The target is YurZ, a protein from Actinomycetes in the alkylhydroperoxidase/carboxymuconolactone decarboxylase family; the chain used here may be a single domain of it. The binder is a nanobody of 118 residues, which meets the target through its three variable loops, CDR1, CDR2 and CDR3. Structures and outcomes alike were computed, not measured in an experiment, so whether any of these designs really binds is unknown. Each trial made one or two substitutions in the best design so far, and the result was compared with that design. Residues of both proteins are numbered sequentially along the chains shown.

The target sequence is: MSVDDAVAALLESVLPGEAPLAETLMRMHSDVQARSGLDDRTYLLVRIAALVAVDAPASSYVVNLTVADELGITADDVRGVLIALAPLVGSARAFSGAEKALSALATARRL

The starting nanobody sequence is: QVQLQESGGGLVQAGGSLRLSCAASGSTYITIRIGWYRQAPGKEREFVAAILLLGFIKYADSVKGRFTISRDNAKNTVYLQMNSLKPEDTAVYYCAVKEMDLSGKTYWGQGTQVTVSS

Predicted complex (target, then binder):
């Protein structure tokens, strides 16, 4: 699934005027970020690592990486996370995560 | 389409406070960024504060510690609490939102004037 397809799928998962799930999830993210005690950069890198470990769908990478530039997250940061994780998650998940994460970064720059 | 209506501007003495409101109406998509920009006479529009997707908050250095951005999702309204106002905060304040869609379009309000007298 391409990142553009993932954005379209994410948009289809919420209905105009009927987005209580999306609002609830966004509110939960705000609460967790604030209570974590982690700075914004560390918080996002931890989330990227988790996405790779569970082999998350591309839409999850889009949600988490859309604002990456504003938080100073670079492709080098993502590669560093993948290197750190590779012994734990194996090559298949590392390569899958690399494709999804780097594609989501490219999409975020267009958004 | 998203429509944005700012309110709460006005004339205030230096050291005073104002609270701006931005009410959003129209279609509801996932919001990537919603916040405030300002433009003083003869100057370029500059960033003030924003709430980003996942709840990250950013402030311009010039307003950190004095301005607070917040959101009331039930009212679909974003607020900018401006404390310790200075004459250099005088500007037209604009609300802006960028929604997650394939167009990448940013929607702007009409602006509200804030004037800080010395």
């Amino acid at each position: 699934m391409s990142v553009d397809d993932a954005v379209a799928a994410l948009l289809e998962s919420v209905l105009p005027g009927e987005a209580p799930l999306a609002e609830t999830l966004m509110r939960m993210h705000s609460d967790v970020q604030a209570r974590s005690g982690l700075d914004d950069r560390t918080y996002l890198l931890v989330r990227i690592a988790a996405l790779v470990a569970v082999d998350a769908p591309a839409s999850s990478y889009v949600v988490n990486l859309t604002v990456a530039d504003e938080l100073g997250i670079t492709a080098d940061d993502v590669r560093g996370v993948l290197i750190a994780l590779a012994p734990l998650v194996g090559s298949a998940r590392a390569f899958s995560g690399a494709e999804k994460a780097l594609s989501a970064l490219a999409t975020a720059r267009r958004l | 389409q998203v429509q944005l209506q700012e309110s709460g501007g006005g004339l205030v003495q230096a050291g005073g406070s104002l609270r701006l409101s931005c009410a959003a109406s129209g279609s509801t998509y996932i919001t990537i960024r919603i916040g405030w920009y300002r433009q003083a006479p003869g100057k370029e529009r500059e960033f003030v504060a924003a709430i980003l997707l996942l709840g990250f908050i950013k402030y311009a250095d010039s307003v950190k510690g004095r301005f607070t951005i917040s959101r009331d999702n039930a009212k679909n309204t974003v607020y900018l609490q401006m404390n310790s106002l200075k004459p250099e905060d005088t500007a037209v304040y604009y609300c802006a939102v960028k929604e997650m869609d394939l167009s990448g379009k940013t929607y702007w309000g009409q602006g509200t004037q804030v004037t800080v007298s010395s």

The site on the target is built almost entirely from helices. Its middle is largely greasy, with Leu10, Leu11, Val14, Met26, Val62, Val63, Val67 and Leu71 offering surfaces for nonpolar side chains. Polar and charged residues are mixed in, among them Glu23, Arg27, Ser30, Gln33, Asp40 and Glu70. Leu111, at the end of the chain, lies in a loop.

In the starting model, the nanobody's CDR1 placed Tyr29 against target Leu11, Ile30 against Leu10 and Val14, and Ile32 against Thr66 and Leu111, while Arg33 formed a salt bridge with Glu70. From CDR2, Leu52, Leu53, Leu54 and Phe56 covered a stretch of the target running from Met26 to Leu71, and Lys58 made a hydrogen bond to the backbone of Glu70. From CDR3, Lys98 made a hydrogen bond to the backbone of Leu111, Met100 contacted Leu10, Val62 and Thr66, and Leu102 contacted Val7.

The first trial put histidine in place of Leu53 in CDR2, and it was predicted to weaken binding. Leu53 had rested against target residues Met26, Val63 and Thr66. The model could not place the histidine reliably, so none of those contacts could be counted on. Histidine is more polar than leucine, which probably suits this mostly nonpolar patch less well. The starting design was kept.

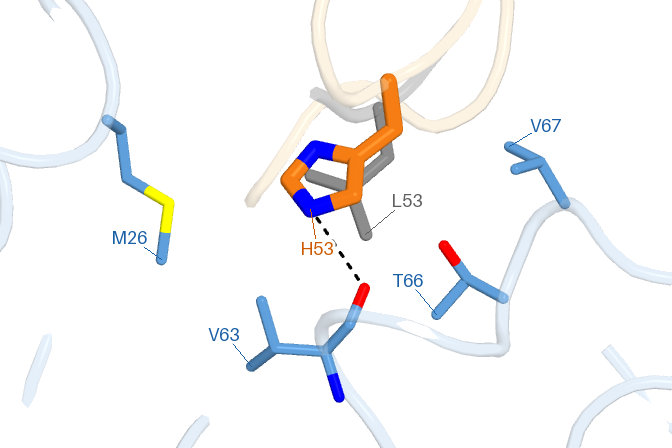
Close-up of histidine in place of Leu53, with the old side chain in gray, the new one in orange, and target residues Met26, Val63, Thr66 and Val67 in blue. Only one of the repeated predictions is pictured each time, with dashes for its possible hydrogen bonds; the text counts only contacts that most of the models share.

The second trial put arginine in place of Lys58, also in CDR2, and predicted affinity was about the same. The lysine's hydrogen bond to the backbone of target Glu70 gave way to a salt bridge with the same residue's acidic side chain. Elsewhere, the nanobody's Lys98 lost its packing against Leu111. Both side chains carry a positive charge, which may be why either could serve beside Glu70. With no gain predicted, Lys58 stayed.

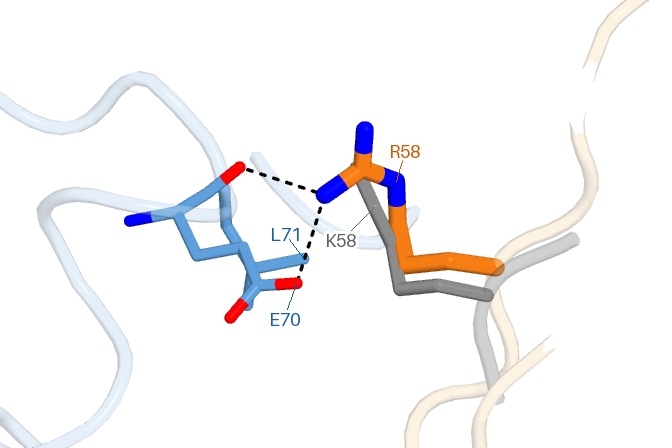
Close-up of arginine in place of Lys58, with target residues Glu70 and Leu71.

The third trial put leucine in place of Phe56 in CDR2, and predicted binding was weaker. The phenylalanine had touched five target residues: Gln33, Asp40, Tyr43, Val67 and Leu71. Leucine kept only Gln33, Tyr43 and Leu71. Lys58 turned from the backbone of Glu70 to a salt bridge with Asp40, and Leu54 gained contact with Arg47, but these additions did not make up the difference. The likeliest reason is size, since leucine is smaller than phenylalanine and lacks its flat ring. Phe56 was retained.

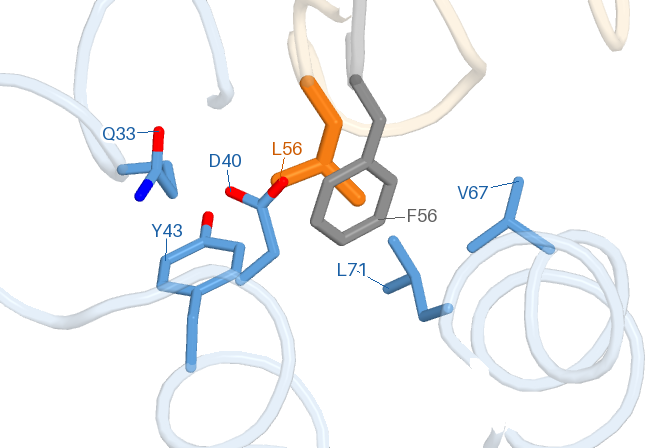
Close-up of leucine in place of Phe56, with target residues Gln33, Asp40, Tyr43, Val67 and Leu71.

The fourth trial made two substitutions together, leucine in place of Ile30 in CDR1 and aspartate in place of Phe56 in CDR2. The predicted effect was strongly negative. Ile30 had sat against target Leu10 and Val14, and Phe56 against its group of five, but neither replacement settled into a dependable position in the model. Aspartate is small and negatively charged, a poor stand-in for a large aromatic ring, and Asp40 nearby would probably repel it. Still, the pair was tested only as a pair, so the loss cannot be divided between them. The starting design remained the best so far.

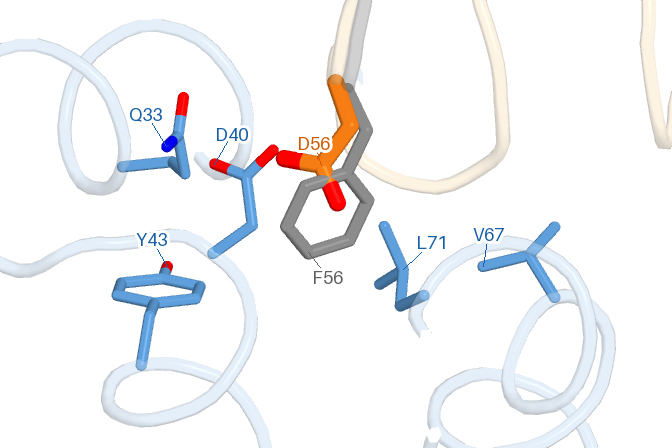
Close-up of aspartate in place of Phe56, laid onto the earlier design's pose, with target residues Gln33, Asp40, Tyr43, Val67 and Leu71.

The fifth trial put tryptophan in place of Ile30 in CDR1, and it was predicted to strengthen binding. The isoleucine had reached only Leu10 and Val14 on the target. Tryptophan kept both, added Ala22, Met26 and Val63, and made a hydrogen bond to the backbone of Ala22. The neighboring Tyr29 also came into contact with Met26 and Arg27, while two small contacts from CDR3 were lost. A larger aromatic side chain probably covers more of this greasy surface. The design with Trp30 became the best so far and was carried forward.

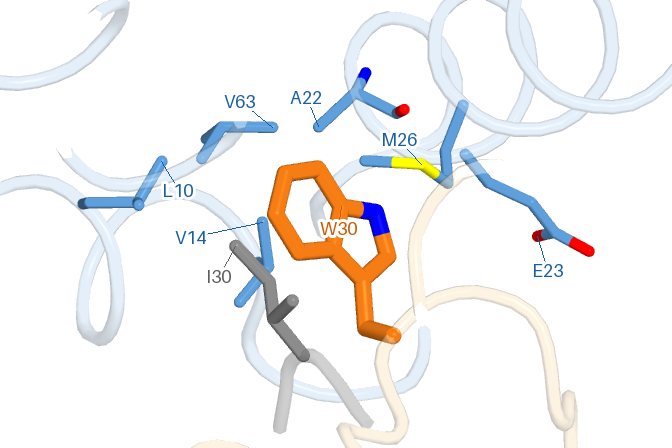
Close-up of tryptophan in place of Ile30, with target residues Leu10, Val14, Ala22, Glu23, Met26 and Val63.

The sixth trial put valine in place of Asp101 in CDR3, and the prediction hardly moved. Asp101 had only grazed target Leu11 and Leu111, and the valine made equally slight contact with Ala8 and Glu12. Tyr29 picked up Glu23 while Trp30 let go of Ala22. A side chain with so little contact before and after probably has little influence on binding. Asp101 stayed in place.

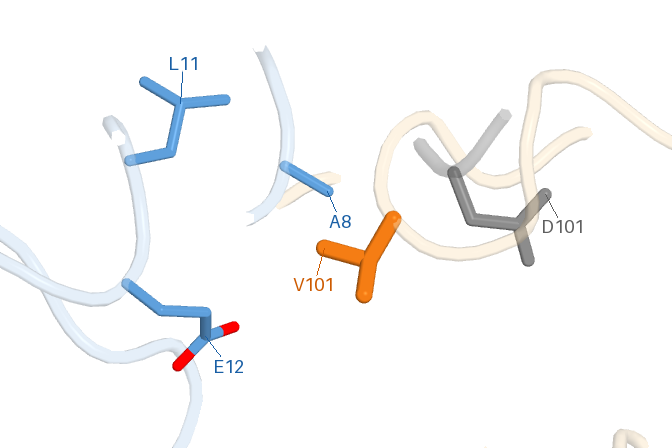
Close-up of valine in place of Asp101, with target residues Ala8, Leu11 and Glu12.

The seventh trial combined threonine in place of Arg33 in CDR1 with asparagine in place of Leu53 in CDR2, and predicted binding was much weaker. Arg33 had held a salt bridge with target Glu70, and Leu53 had packed against Met26, Val63 and Thr66. Neither new side chain could be positioned with confidence. Threonine has no charge to pair with Glu70, and asparagine is polar where leucine was greasy, so both changes plausibly hurt, though the trial does not show how much each contributed. Neither was kept.

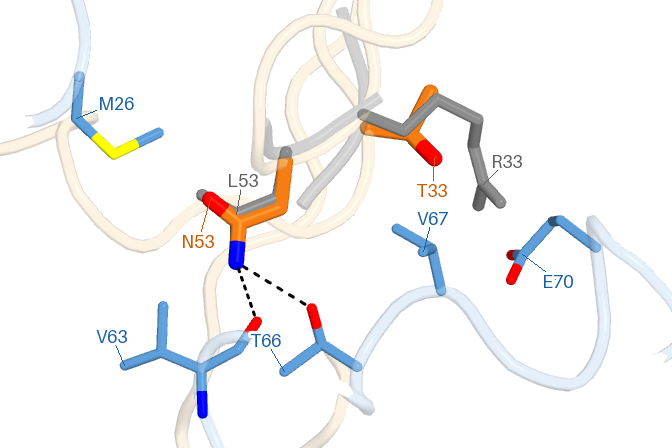
Close-up of threonine in place of Arg33 and asparagine in place of Leu53, with target residues Met26, Val63, Thr66, Val67 and Glu70.

The eighth trial put aspartate in place of Gly55 in CDR2, and predicted affinity was lower. Glycine, which has no side chain, had come only lightly near target Ser30 and Gln33. The aspartate packed against Ser30 and formed a hydrogen bond with it, yet Trp30 lost its hydrogen bond to the backbone of Ala22 and its contact with Val63. The new local contact therefore does not explain the result; the cost may lie in what was disturbed nearby. Gly55 was kept.

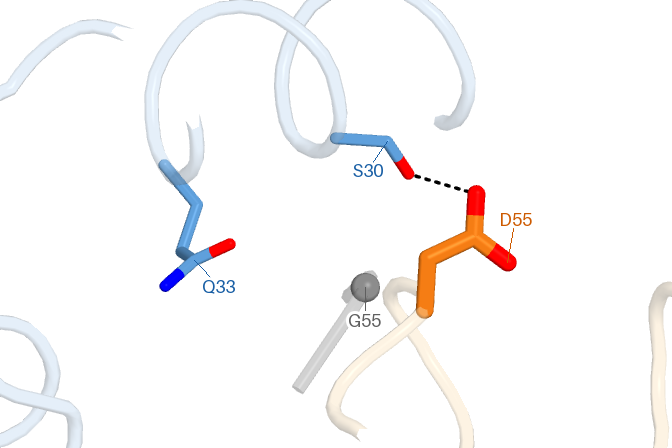
Close-up of aspartate in place of Gly55, with target residues Ser30 and Gln33.

The ninth trial returned to leucine in place of Phe56, this time with Trp30 present, and again it was predicted to weaken binding. Leucine held on to Gln33, Asp40 and Tyr43 and touched Leu44, but lost Val67 and Leu71. Tyr29 gained a hydrogen bond to Arg27, whereas Trp30 lost its hydrogen bond to Ala22 and its packing on Val63. As before, leucine is probably too small to replace the aromatic ring fully. Phe56 remained.

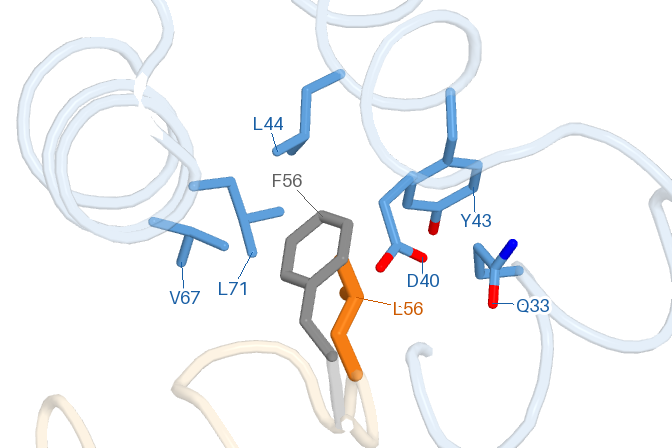
Close-up of leucine in place of Phe56 in the design carrying Trp30, with target residues Gln33, Asp40, Tyr43, Leu44, Val67 and Leu71.

The tenth trial paired threonine in place of Ile32 in CDR1 with phenylalanine in place of Met100 in CDR3, and predicted binding was stronger. Thr32 kept the one target contact Ile32 had at that stage, with Thr66. Phe100 kept the methionine's contacts with Leu10 and Leu11 and added Thr66 and Leu111. The wider reach of the aromatic ring is a reasonable explanation, but the substitutions were not tested apart, so the credit stays shared. Both were carried forward in the new best design so far.

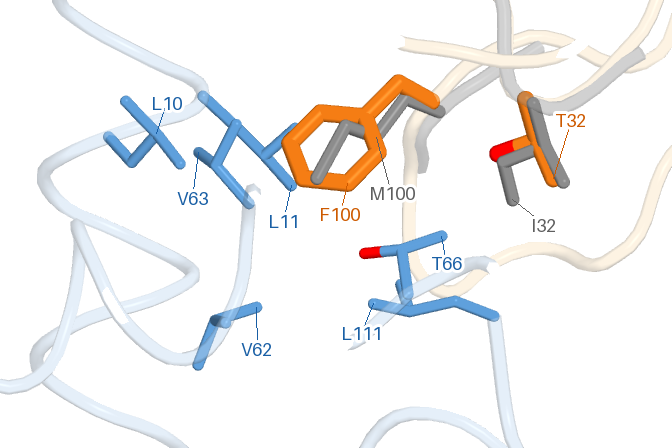
Close-up of threonine in place of Ile32 and phenylalanine in place of Met100, with target residues Leu10, Leu11, Val62, Val63, Thr66 and Leu111.

The eleventh trial put isoleucine back in place of Trp30, and the predicted effect was negative. Of the tryptophan's five packing partners, isoleucine kept only Ala22 and Met26, and the hydrogen bond to the backbone of Ala22 was gone. Hydrogen bonds from the nanobody's Ser27 to Glu23 and from its framework residue Arg71 to Ser30 disappeared too. The smaller side chain probably leaves part of the greasy surface uncovered, in keeping with the earlier swap in the other direction. Trp30 was retained.

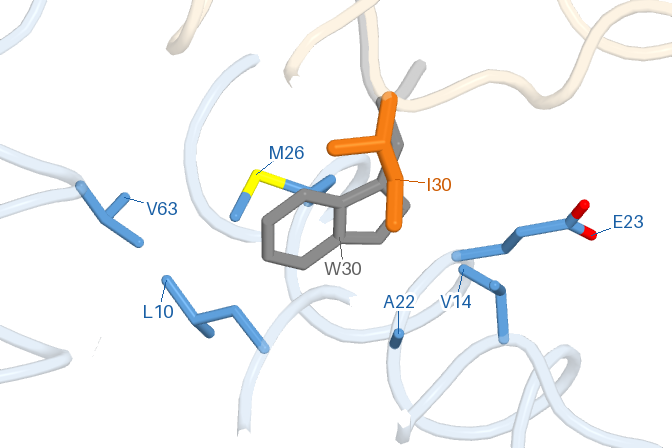
Close-up of isoleucine in place of Trp30, with target residues Leu10, Val14, Ala22, Glu23, Met26 and Val63.

The twelfth trial put glutamine in place of Gly55, and predicted binding was weaker. The glutamine gained a contact with target His29, but Tyr29 and Arg71 both lost hold of Ser30, and Phe56 lost Gln33. As with aspartate at this position, a side chain that found a partner of its own came with losses around it, perhaps because there is little spare room. Gly55 stayed.

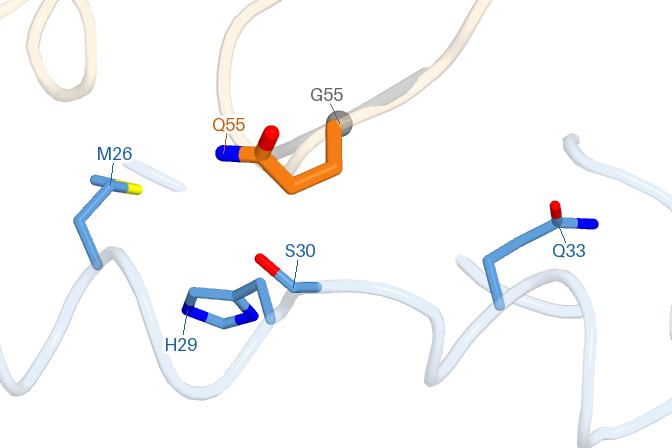
Close-up of glutamine in place of Gly55, with target residues Met26, His29, Ser30 and Gln33.

The thirteenth trial put phenylalanine in place of Leu102 in CDR3, and predicted affinity was higher. Leucine had touched target Val7 and Leu111. Phenylalanine kept both and extended to Leu11, Thr107 and Arg110. Its greater size is the simplest explanation for the added contact. The design with Phe102 became the best so far.

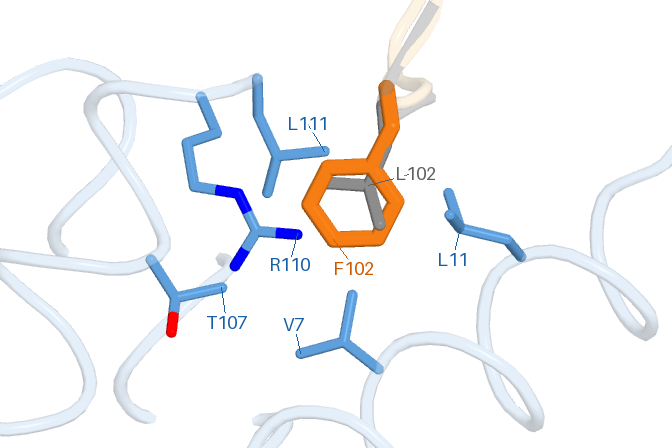
Close-up of phenylalanine in place of Leu102, with target residues Val7, Leu11, Thr107, Arg110 and Leu111.

The fourteenth trial put glutamine in place of Phe56, and it was predicted to weaken binding severely. Glutamine made a hydrogen bond to target Gln33 and still packed on Leu71, but contact with Asp40, Tyr43 and Val67 was lost. Lys58 gained a salt bridge with Asp40, while Ser27 lost its hydrogen bond to Glu23. One polar link was probably a poor exchange for a broad aromatic contact. Phe56 was kept.

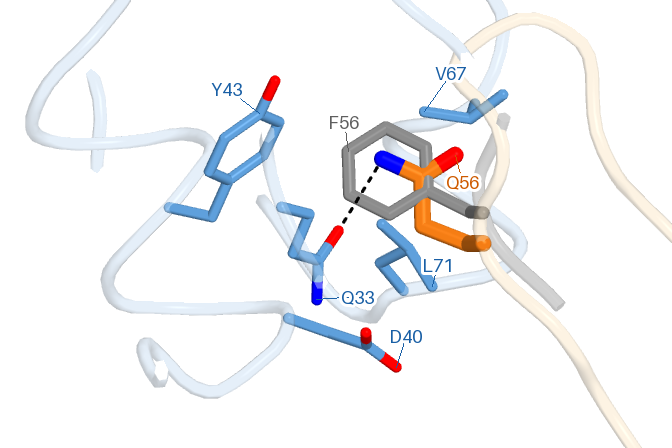
Close-up of glutamine in place of Phe56, with target residues Gln33, Asp40, Tyr43, Val67 and Leu71.

The fifteenth trial put threonine in place of Ile57 in CDR2, with no real change in predicted affinity. Both side chains came only marginally near target Asp40, and the one new contact was from the framework residue Asn73 to Arg27. So small a role at the interface probably explains the tolerance. Ile57 was left as it was.

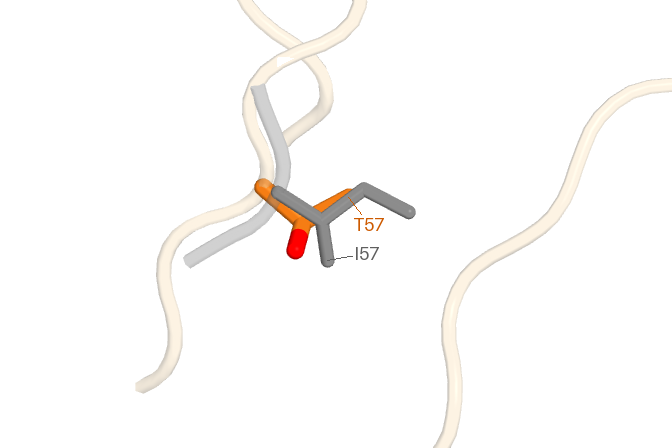
Close-up of threonine in place of Ile57, with no target residue close enough to be drawn.

The sixteenth trial put arginine in place of Tyr29 in CDR1, and predicted binding was weaker. Tyr29 had by then nestled among target Glu23, Met26, Arg27 and Ser30, whereas the arginine kept no lasting contact with the target. Ser27 lost its hydrogen bond to Glu23, and Trp30 lost its bond to Ala22 and its contact with Val63. Arginine's positive charge may be unwelcome beside target Arg27, although Glu23 is also near, so the loss of the aromatic contact is the safer explanation. Tyr29 remained.

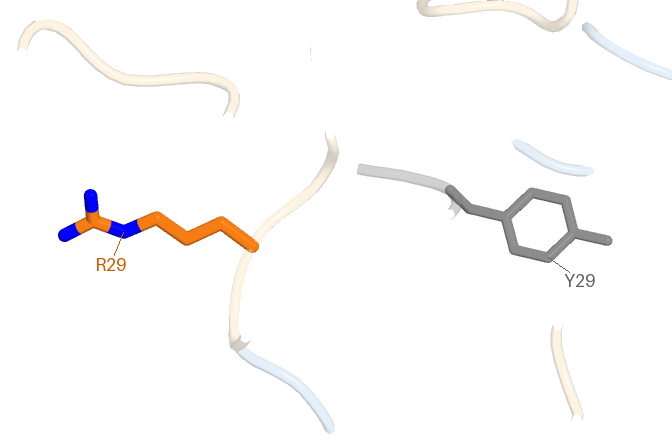
Close-up of arginine in place of Tyr29, with the old binder laid onto the new pose and no target residue close enough to be drawn.

The seventeenth trial put tyrosine in place of Lys98 in CDR3, and the predicted effect was strongly negative. The lysine's hydrogen bond to the backbone of target Leu111 was lost, and the tyrosine had no trustworthy placement in the model. Tyrosine lacks lysine's long, flexible, charged chain, which probably matters here. Lys98 was kept.

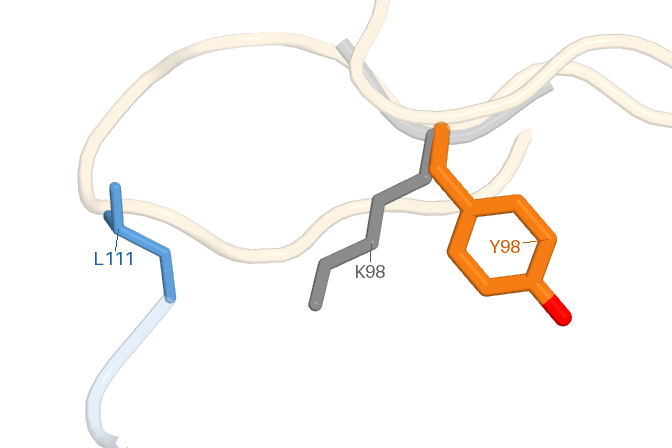
Close-up of tyrosine in place of Lys98, with target residue Leu111.

The best design overall was therefore the one carrying Trp30, Thr32, Phe100 and Phe102, and its predicted affinity was far higher than that of the starting nanobody. Its sequence is: QVQLQESGGGLVQAGGSLRLSCAASGSTYWTTRIGWYRQAPGKEREFVAAILLLGFIKYADSVKGRFTISRDNAKNTVYLQMNSLKPEDTAVYYCAVKEFDFSGKTYWGQGTQVTVSS

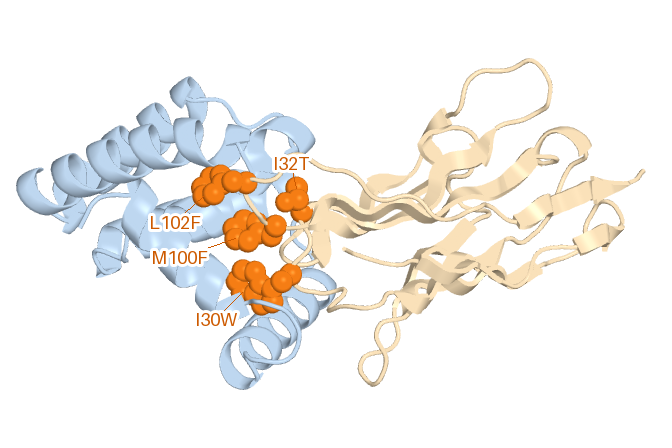
The whole final complex, with the target in pale blue, the binder in pale orange, and the side chains that differ from the start shown as orange spheres.

Taken together, the predictions favor a binder that lays large, mostly aromatic side chains across this target's greasy helices and secures them with a few polar contacts. At nanobody position 30, they favor tryptophan over isoleucine, a preference seen in both directions, for the surface formed by Leu10, Val14, Ala22, Met26 and Val63. At position 56, they favor phenylalanine: leucine was worse twice and glutamine much worse, while aspartate failed only in company with another change. Phenylalanine is also favored at position 102, near Val7 and the end of the target chain. It looks promising at position 100, though it was tried only together with Thr32. Tyrosine at position 29 was preferred to arginine, and leucine at position 53 to histidine; asparagine there was tested only alongside the loss of Arg33.

Among the polar contacts, Lys98 stands out for its link to the backbone of Leu111. Position 58 seems to want a positive charge near Glu70, with lysine and arginine about equal. Arg33 probably helps through the same glutamate, but its share was never isolated. The predictions advise against small or polar replacements for the large side chain at position 56, and against adding aspartate or glutamine at Gly55, even when the new side chain finds a partner. Positions 57 and 101 tolerated the single change tried at each, so they appear to offer less leverage.